# Fitting a nanobody to a helical surface of an HNH endonuclease

A helical surface that mixes leucine and isoleucine with arginine, glutamate and aspartate poses a double chemical problem. A binder must shield the nonpolar side chains from water while leaving the neighboring charges either solvated or paired. Here the surface belongs to an HNH endonuclease from Weiservirinae, and the binder is a nanobody, with three binding loops (CDR1, CDR2 and CDR3) supported by a framework.

Target sequence: MARRNLAAEQRNRLIHEAIIEHRAGGRCECDGLCGKQHDAGRCPNKQGHEALDGRRLVVSLMVLQLDEHQGEVDTNLAALCQGCVSRRRARMAALAAEADERRSVEAQHEPLFELTP

Starting nanobody: EVQLVESGGGLVQPGRSLTLSCAASGFTVSDNYMGWYRQAPGKQRELVAAIIEGLIIYADSVKGRFTISRDNAKNSIYLQMNSLRPEDTALYYCARGDVQSDYIEYVWGQGTQVTVSS

Co-folded model of the target and the binder:
Amino acid sequence: MARRNLAAEQRNRLIHEAIIEHRAGGRCECDGLCGKQHDAGRCPNKQGHEALDGRRLVVSLMVLQLDEHQGEVDTNLAALCQGCVSRRRARMAALAAEADERRSVEAQHEPLFELTP
Amino acid sequence: EVQLVESGGGLVQPGRSLTLSCAASGFTVSDNYMGWYRQAPGKQRELVAAIIEGLIIYADSVKGRFTISRDNAKNSIYLQMNSLRPEDTALYYCARGDVQSDYIEYVWGQGTQVTVSS
Repeated sequence: MARRNLAAEQRNRLIHEAIIEHRAGGRCECDGLCGKQHDAGRCPNKQGHEALDGRRLVVSLMVLQLDEHQGEVDTNLAALCQGCVSRRRARMAALAAEADERRSVEAQHEPLFELTP
Repeated sequence: EVQLVESGGGLVQPGRSLTLSCAASGFTVSDNYMGWYRQAPGKQRELVAAIIEGLIIYADSVKGRFTISRDNAKNSIYLQMNSLRPEDTALYYCARGDVQSDYIEYVWGQGTQVTVSS
């Protein structure tokens, strides 16, 4: 059972309406965020309509934080369809795995302050 | 009684600035969704800017030119509009979004006219 928090639910409803309905016009806001190059530069999928990208599903836009470290600010929130969410999550996971590998290689070096003069 | 009173509209030349004010009574602006909407003749009412518990959202058409703000001591919100363009011409409404059981109920002011023309 999902935890019920009236203030949090109210806040989420307001954010969802402001971003999806009013800012995005009911249309996915992906302009390449997912890694796919969309034909007209922006995903054509619209809330409540069948997906136009070959998927057989009804589009349900999700408000996603683009950078987990920036929090809920206007420029860090995007209304994305299921396909674009899935592709972006896969892309971000791949980038994170590459960053972890680089940090592991860098951690093999001695700290700079321990270097002889 | 919940009331919203907009002011500050007028006729201005392109490139000029205006500040809209919205005084609220009957509720506390800091505890609510507050926003500015606008409606041009023959068009649907559209969001301009909103404040939701510290999250500020702008329509793409006004980003970088308009700034929404809140003064809790005066129980008011403001819209600073810079670099005004003819397409900003509209009736501007202050709004409170109140989440009821299953929907958001909006309370609107009477609106203040902004006309941007040479």

All structures and binding changes described here come from computation, and none has been checked by experiment. Residues are numbered sequentially along each chain, without an antibody numbering scheme. Each step makes one replacement in the reference, the best design up to that point, and is judged against it.

## Step 1: L55S

With L55S in CDR2, the nanobody is predicted to bind much more weakly. Leucine rests against a nonpolar cluster formed by target I15, V73 and L77, whereas the serine variant cannot be placed reliably on the target. Serine is probably too small and polar to cover that cluster. The reference keeps L55.

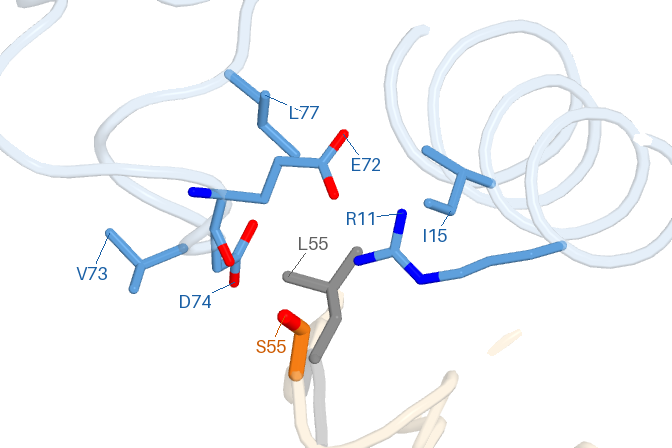
L55S laid onto the reference pose, with the old side chain gray, the new one orange, and target residues, including I15, V73 and L77, blue. The close-ups each come from a single predicted structure, whose polar contacts are dashed; the text goes by what most predictions agree on, which may be fewer bonds.

## Step 2: S101P

The CDR3 replacement S101P leaves predicted binding essentially unchanged. Both residues form a hydrogen bond to target R13 through the main chain, which may explain why the side chain matters little. Binder I57 gains a contact with target R23, without a net benefit, and serine stays.

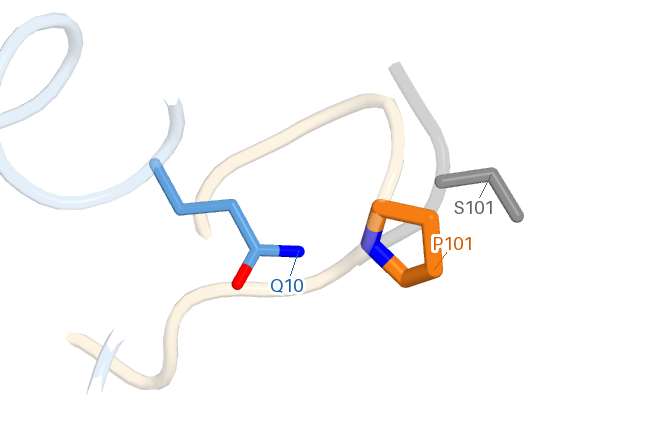
S101P shown with target Q10.

## Step 3: V99F

V99F, also in CDR3, is computed to be unfavorable. Valine sits against target Q10, R13 and L14. The variant has no dependable bound model, so its contacts are unknown, but an aromatic ring may be too bulky for the space that valine fills. V99 is retained.

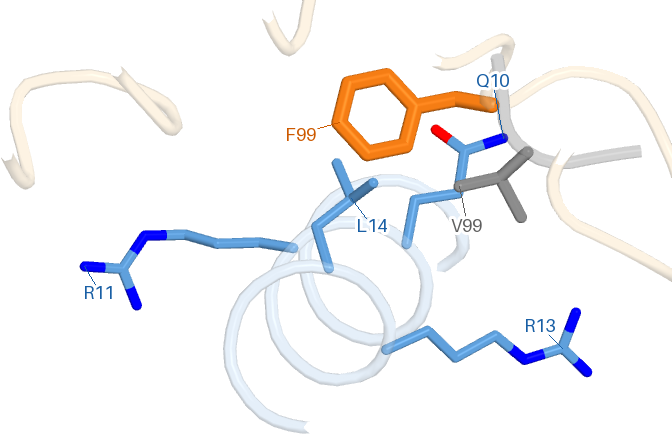
V99F superimposed on the reference pose beside target Q10, R11, R13 and L14.

## Step 4: E53T

In CDR2, E53T is computed to be about neutral. Glutamate lies against target R11 and forms a salt bridge with it, while threonine engages the same arginine through a backbone hydrogen bond. The new bond may compensate, or the salt bridge may be worth little once the cost of displacing water is paid. The reference keeps E53.

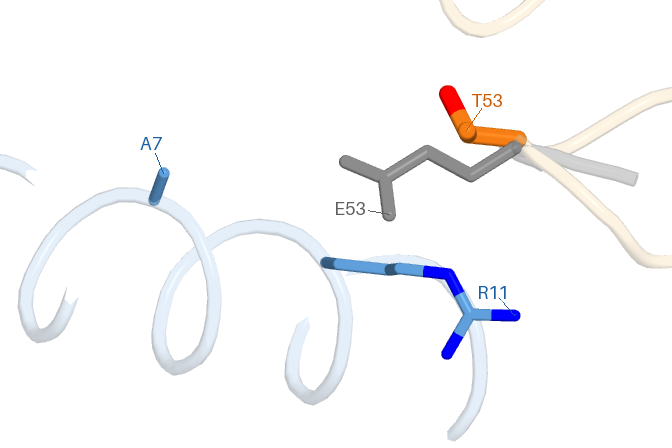
E53T with target A7 and R11.

## Step 5: I57M

The modelled interface deteriorates sharply with I57M in CDR2. Isoleucine contacts target I19 and D74, and with methionine no convincing arrangement of the complex emerges. Since both side chains are nonpolar and similar in volume, the result suggests that the compact, branched shape of isoleucine matters. The replacement is discarded.

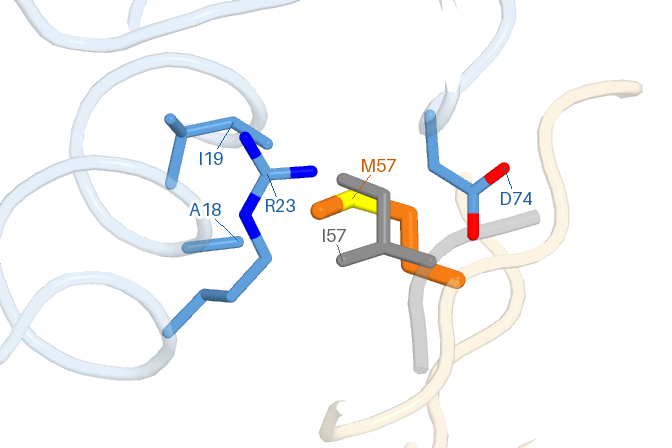
I57M among target A18, I19, R23 and D74.

## Step 6: I57R

At the same position, I57R is predicted to destabilize the complex severely. Arginine could in principle pair with target D74, but no reliable model supports such a pairing. A long, charged side chain is probably a poor substitute for isoleucine against target I19, and nearby target R23 may repel it. I57 stays.

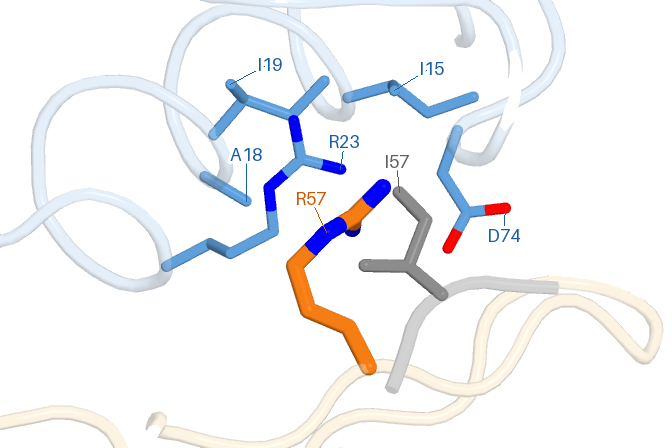
I57R with target I15, A18, I19, R23 and D74.

## Step 7: I52Y

The CDR2 replacement I52Y is predicted to diminish binding greatly. Isoleucine meets target L14 and I15 on the nonpolar face of the helix, whereas the position of the tyrosine variant is uncertain. Its larger ring and hydroxyl group may be hard to accommodate so close to the helix. The reference is unchanged.

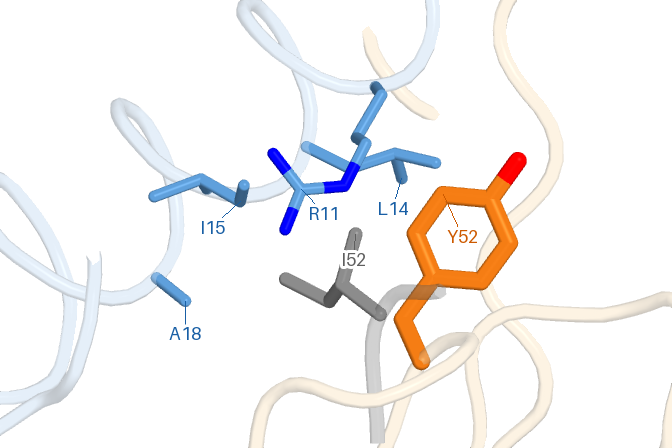
I52Y beside target R11, L14, I15 and A18.

## Step 8: Y33V

In CDR1, Y33V is computed to be strongly unfavorable. Tyrosine leans on target L14, and the valine variant yields no trustworthy complex. Valine is nonpolar, but it may be too short to reach the leucine from this position. It is not carried forward.

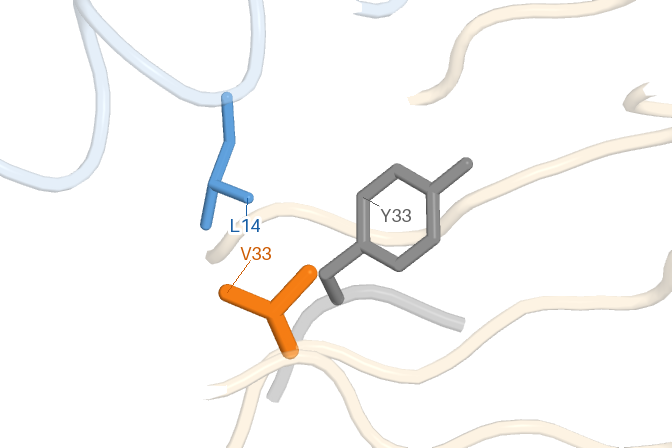
Y33V and target L14.

## Step 9: I57T

A nanobody carrying I57T in CDR2 is predicted to bind far more weakly. Threonine branches as isoleucine does, but it is smaller and bears a hydroxyl. Its contacts cannot be assigned with confidence, although poorer coverage of target I19 is a plausible cause. Branching alone seems insufficient, and isoleucine remains.

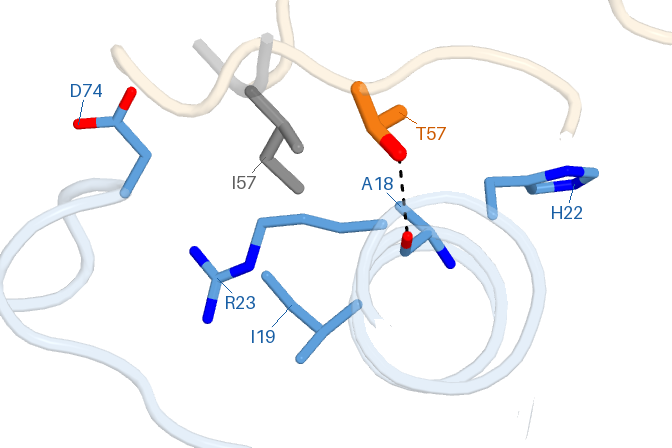
I57T with target A18, I19, H22, R23 and D74.

## Step 10: I104V

I104V in CDR3 makes no appreciable difference to predicted binding. Valine touches target L14 and E17 just as isoleucine does, so the extra carbon appears dispensable. With nothing gained, the reference keeps I104.

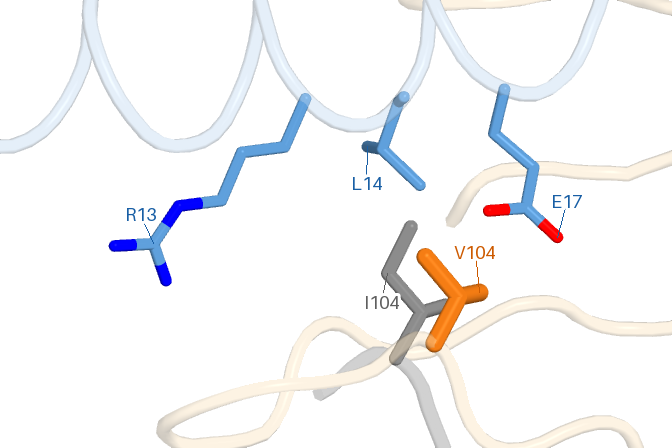
I104V next to target R13, L14 and E17.

## Step 11: G54E

G54E in CDR2 is predicted to boost binding, and the variant becomes the reference. Neither glycine nor glutamate makes a persistent contact with the target. Binder I57 gains a contact with target R23, but that also happens with S101P, to no advantage, so the contacts do not explain the result. Replacing glycine may restrain the loop, or the negative charge may suit this arginine-rich site from a distance.

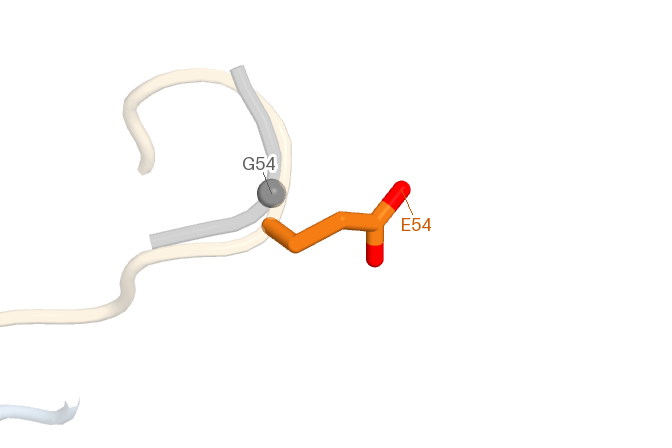
G54E, with no target residue near enough to be drawn.

## Step 12: I56A

Adding I56A in CDR2 is computed to be favorable. Isoleucine and alanine both only graze target D74, leaving no clear explanation in the contacts. One possibility is that the smaller side chain helps the neighboring binder residues L55 and I57 settle against the target. The reference now carries G54E and I56A.

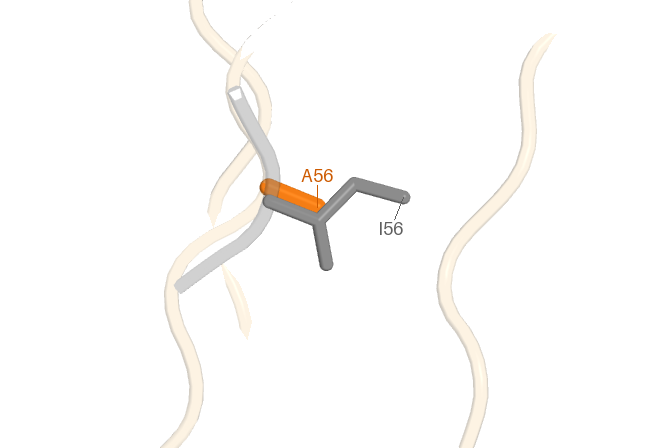
I56A, with no target residue within drawing range.

## Step 13: L55M

The CDR2 replacement L55M is predicted to diminish binding. Methionine reaches the same target residues as leucine, I15, V73 and L77, and binder E53 gains a contact with target R11. Having the same partners does not guarantee the same fit: methionine may match the cluster less closely or lose more freedom on binding. Together with the larger penalty for serine, this suggests that both nonpolar character and shape count. Leucine is kept.

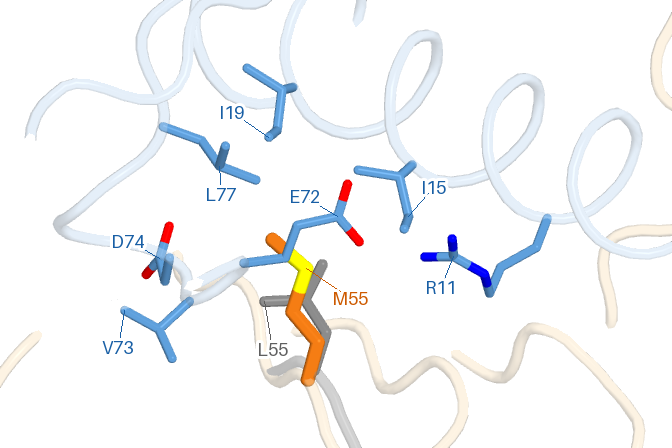
L55M amid target residues including I15, E72, V73 and L77.

## Step 14: Q100E

Predicted binding holds roughly level with Q100E in CDR3. The glutamine residue makes a backbone hydrogen bond to target R13, whereas glutamate has no lasting target contact. Elsewhere, binder D60 comes close to the like charge of target E29. These changes appear to carry little net cost, but there is no gain either, and Q100 stays.

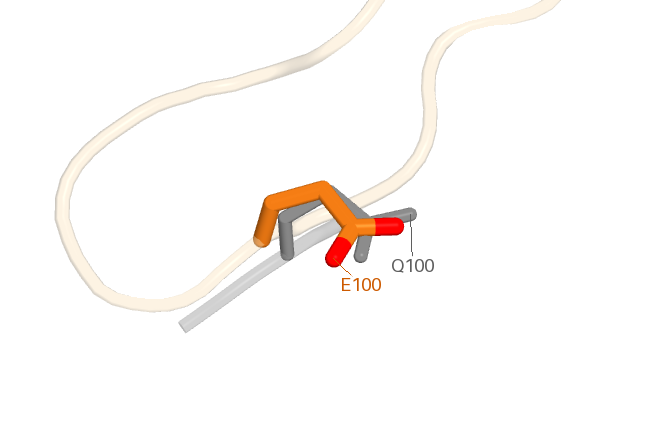
Q100E, with no target residue close enough to appear.

## Step 15: Y33M

The modelled interface improves with Y33M in CDR1. In the current reference, tyrosine contacts target L14 and A18, and methionine preserves both contacts. Meanwhile, binder Y106 trades its hydrogen bond to target H22 for a packing contact. Methionine plausibly offers the reach that valine lacks while adapting to this nonpolar patch better than a rigid ring. Y33M joins G54E and I56A in the reference.

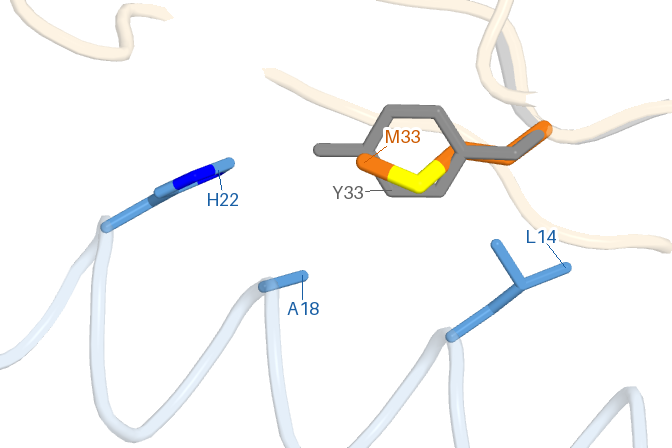
Y33M facing target L14, A18 and H22.

## Step 16: I57F

I57F in CDR2 is predicted to destabilize the complex greatly. Isoleucine now lies against target I19 and R23, while phenylalanine spreads across target I15, A18, I19, D74 and L77. At the same time, binder L47, L55 and Y106 lose their respective contacts with target R23, L77 and H22. The ring seems to win its own contacts by displacing other parts of the interface. I57 is retained.

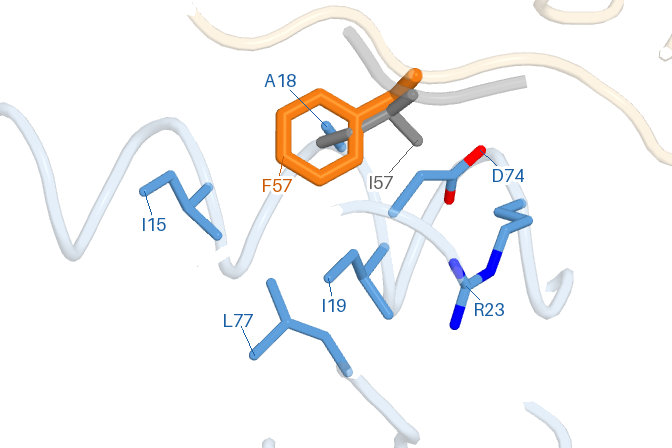
I57F surrounded by target I15, A18, I19, R23, D74 and L77.

## Step 17: M33D

With M33D in CDR1, binding is predicted to be much weaker. Methionine covers target L14 and A18, but the aspartate variant has no well-defined placement. Aspartate is short, like valine, and its charge would probably be costly to bury against these nonpolar residues. The reference keeps M33.

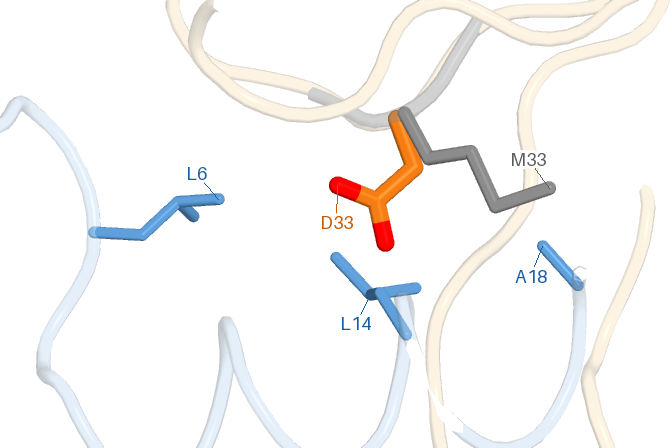
M33D overlaid on the reference pose near target L6, L14 and A18.

## The design with Y33M, G54E and I56A

The best design overall combines Y33M, G54E and I56A. It is predicted to bind much more tightly than the starting nanobody, although confidence in its modelled interface is only moderate.

Final sequence: EVQLVESGGGLVQPGRSLTLSCAASGFTVSDNMMGWYRQAPGKQRELVAAIIEELAIYADSVKGRFTISRDNAKNSIYLQMNSLRPEDTALYYCARGDVQSDYIEYVWGQGTQVTVSS

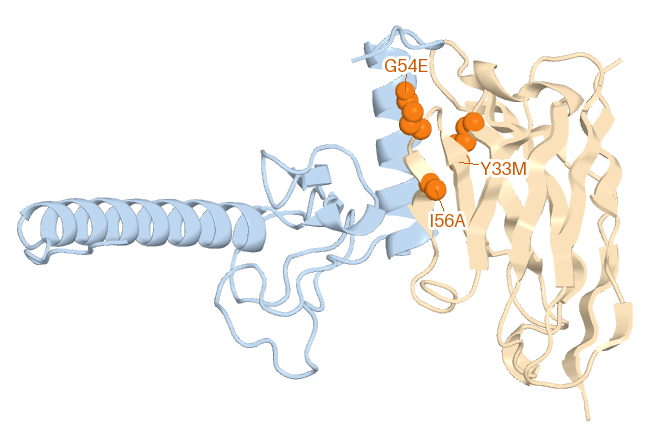
The whole final complex, with the target pale blue, the binder pale orange, and the side chains that differ from the start as orange spheres.

## What this target wants from a binder

The predictions favor closely fitted nonpolar side chains at the center of the interface. Binder M33 and I52 together cover target L14, I15 and A18, binder L55 meets target I15, V73 and L77, and binder I57 lies against target I19 and R23. Position 33 does best with a long, flexible, nonpolar residue. Positions 52, 55, 57 and 99 favor their original branched aliphatic residues over the alternatives tried, and every replacement of I57 carries a large predicted penalty.

Polar contacts surround this center. Binder E53 pairs with target R4 and R11, and binder K63 with target D74. Binder Y37 and Y106 form hydrogen bonds to target H22 and E17, respectively, and the CDR3 backbone engages target R13. The contributions of binder Y37, K63 and Y106 are untested, while positions 53, 100, 101 and 104 each tolerate the one replacement tried. Glutamate at binder position 54 and alanine at 56 are favored despite little or no direct contact, so residues beside the contact points also deserve attention.

The predictions argue against short or charged residues at binder position 33, polar residues or methionine at 55 and 57, and aromatic rings at 52, 57 and 99. On this surface, they favor a side chain that fits alongside its neighbors over one that merely touches more of the target.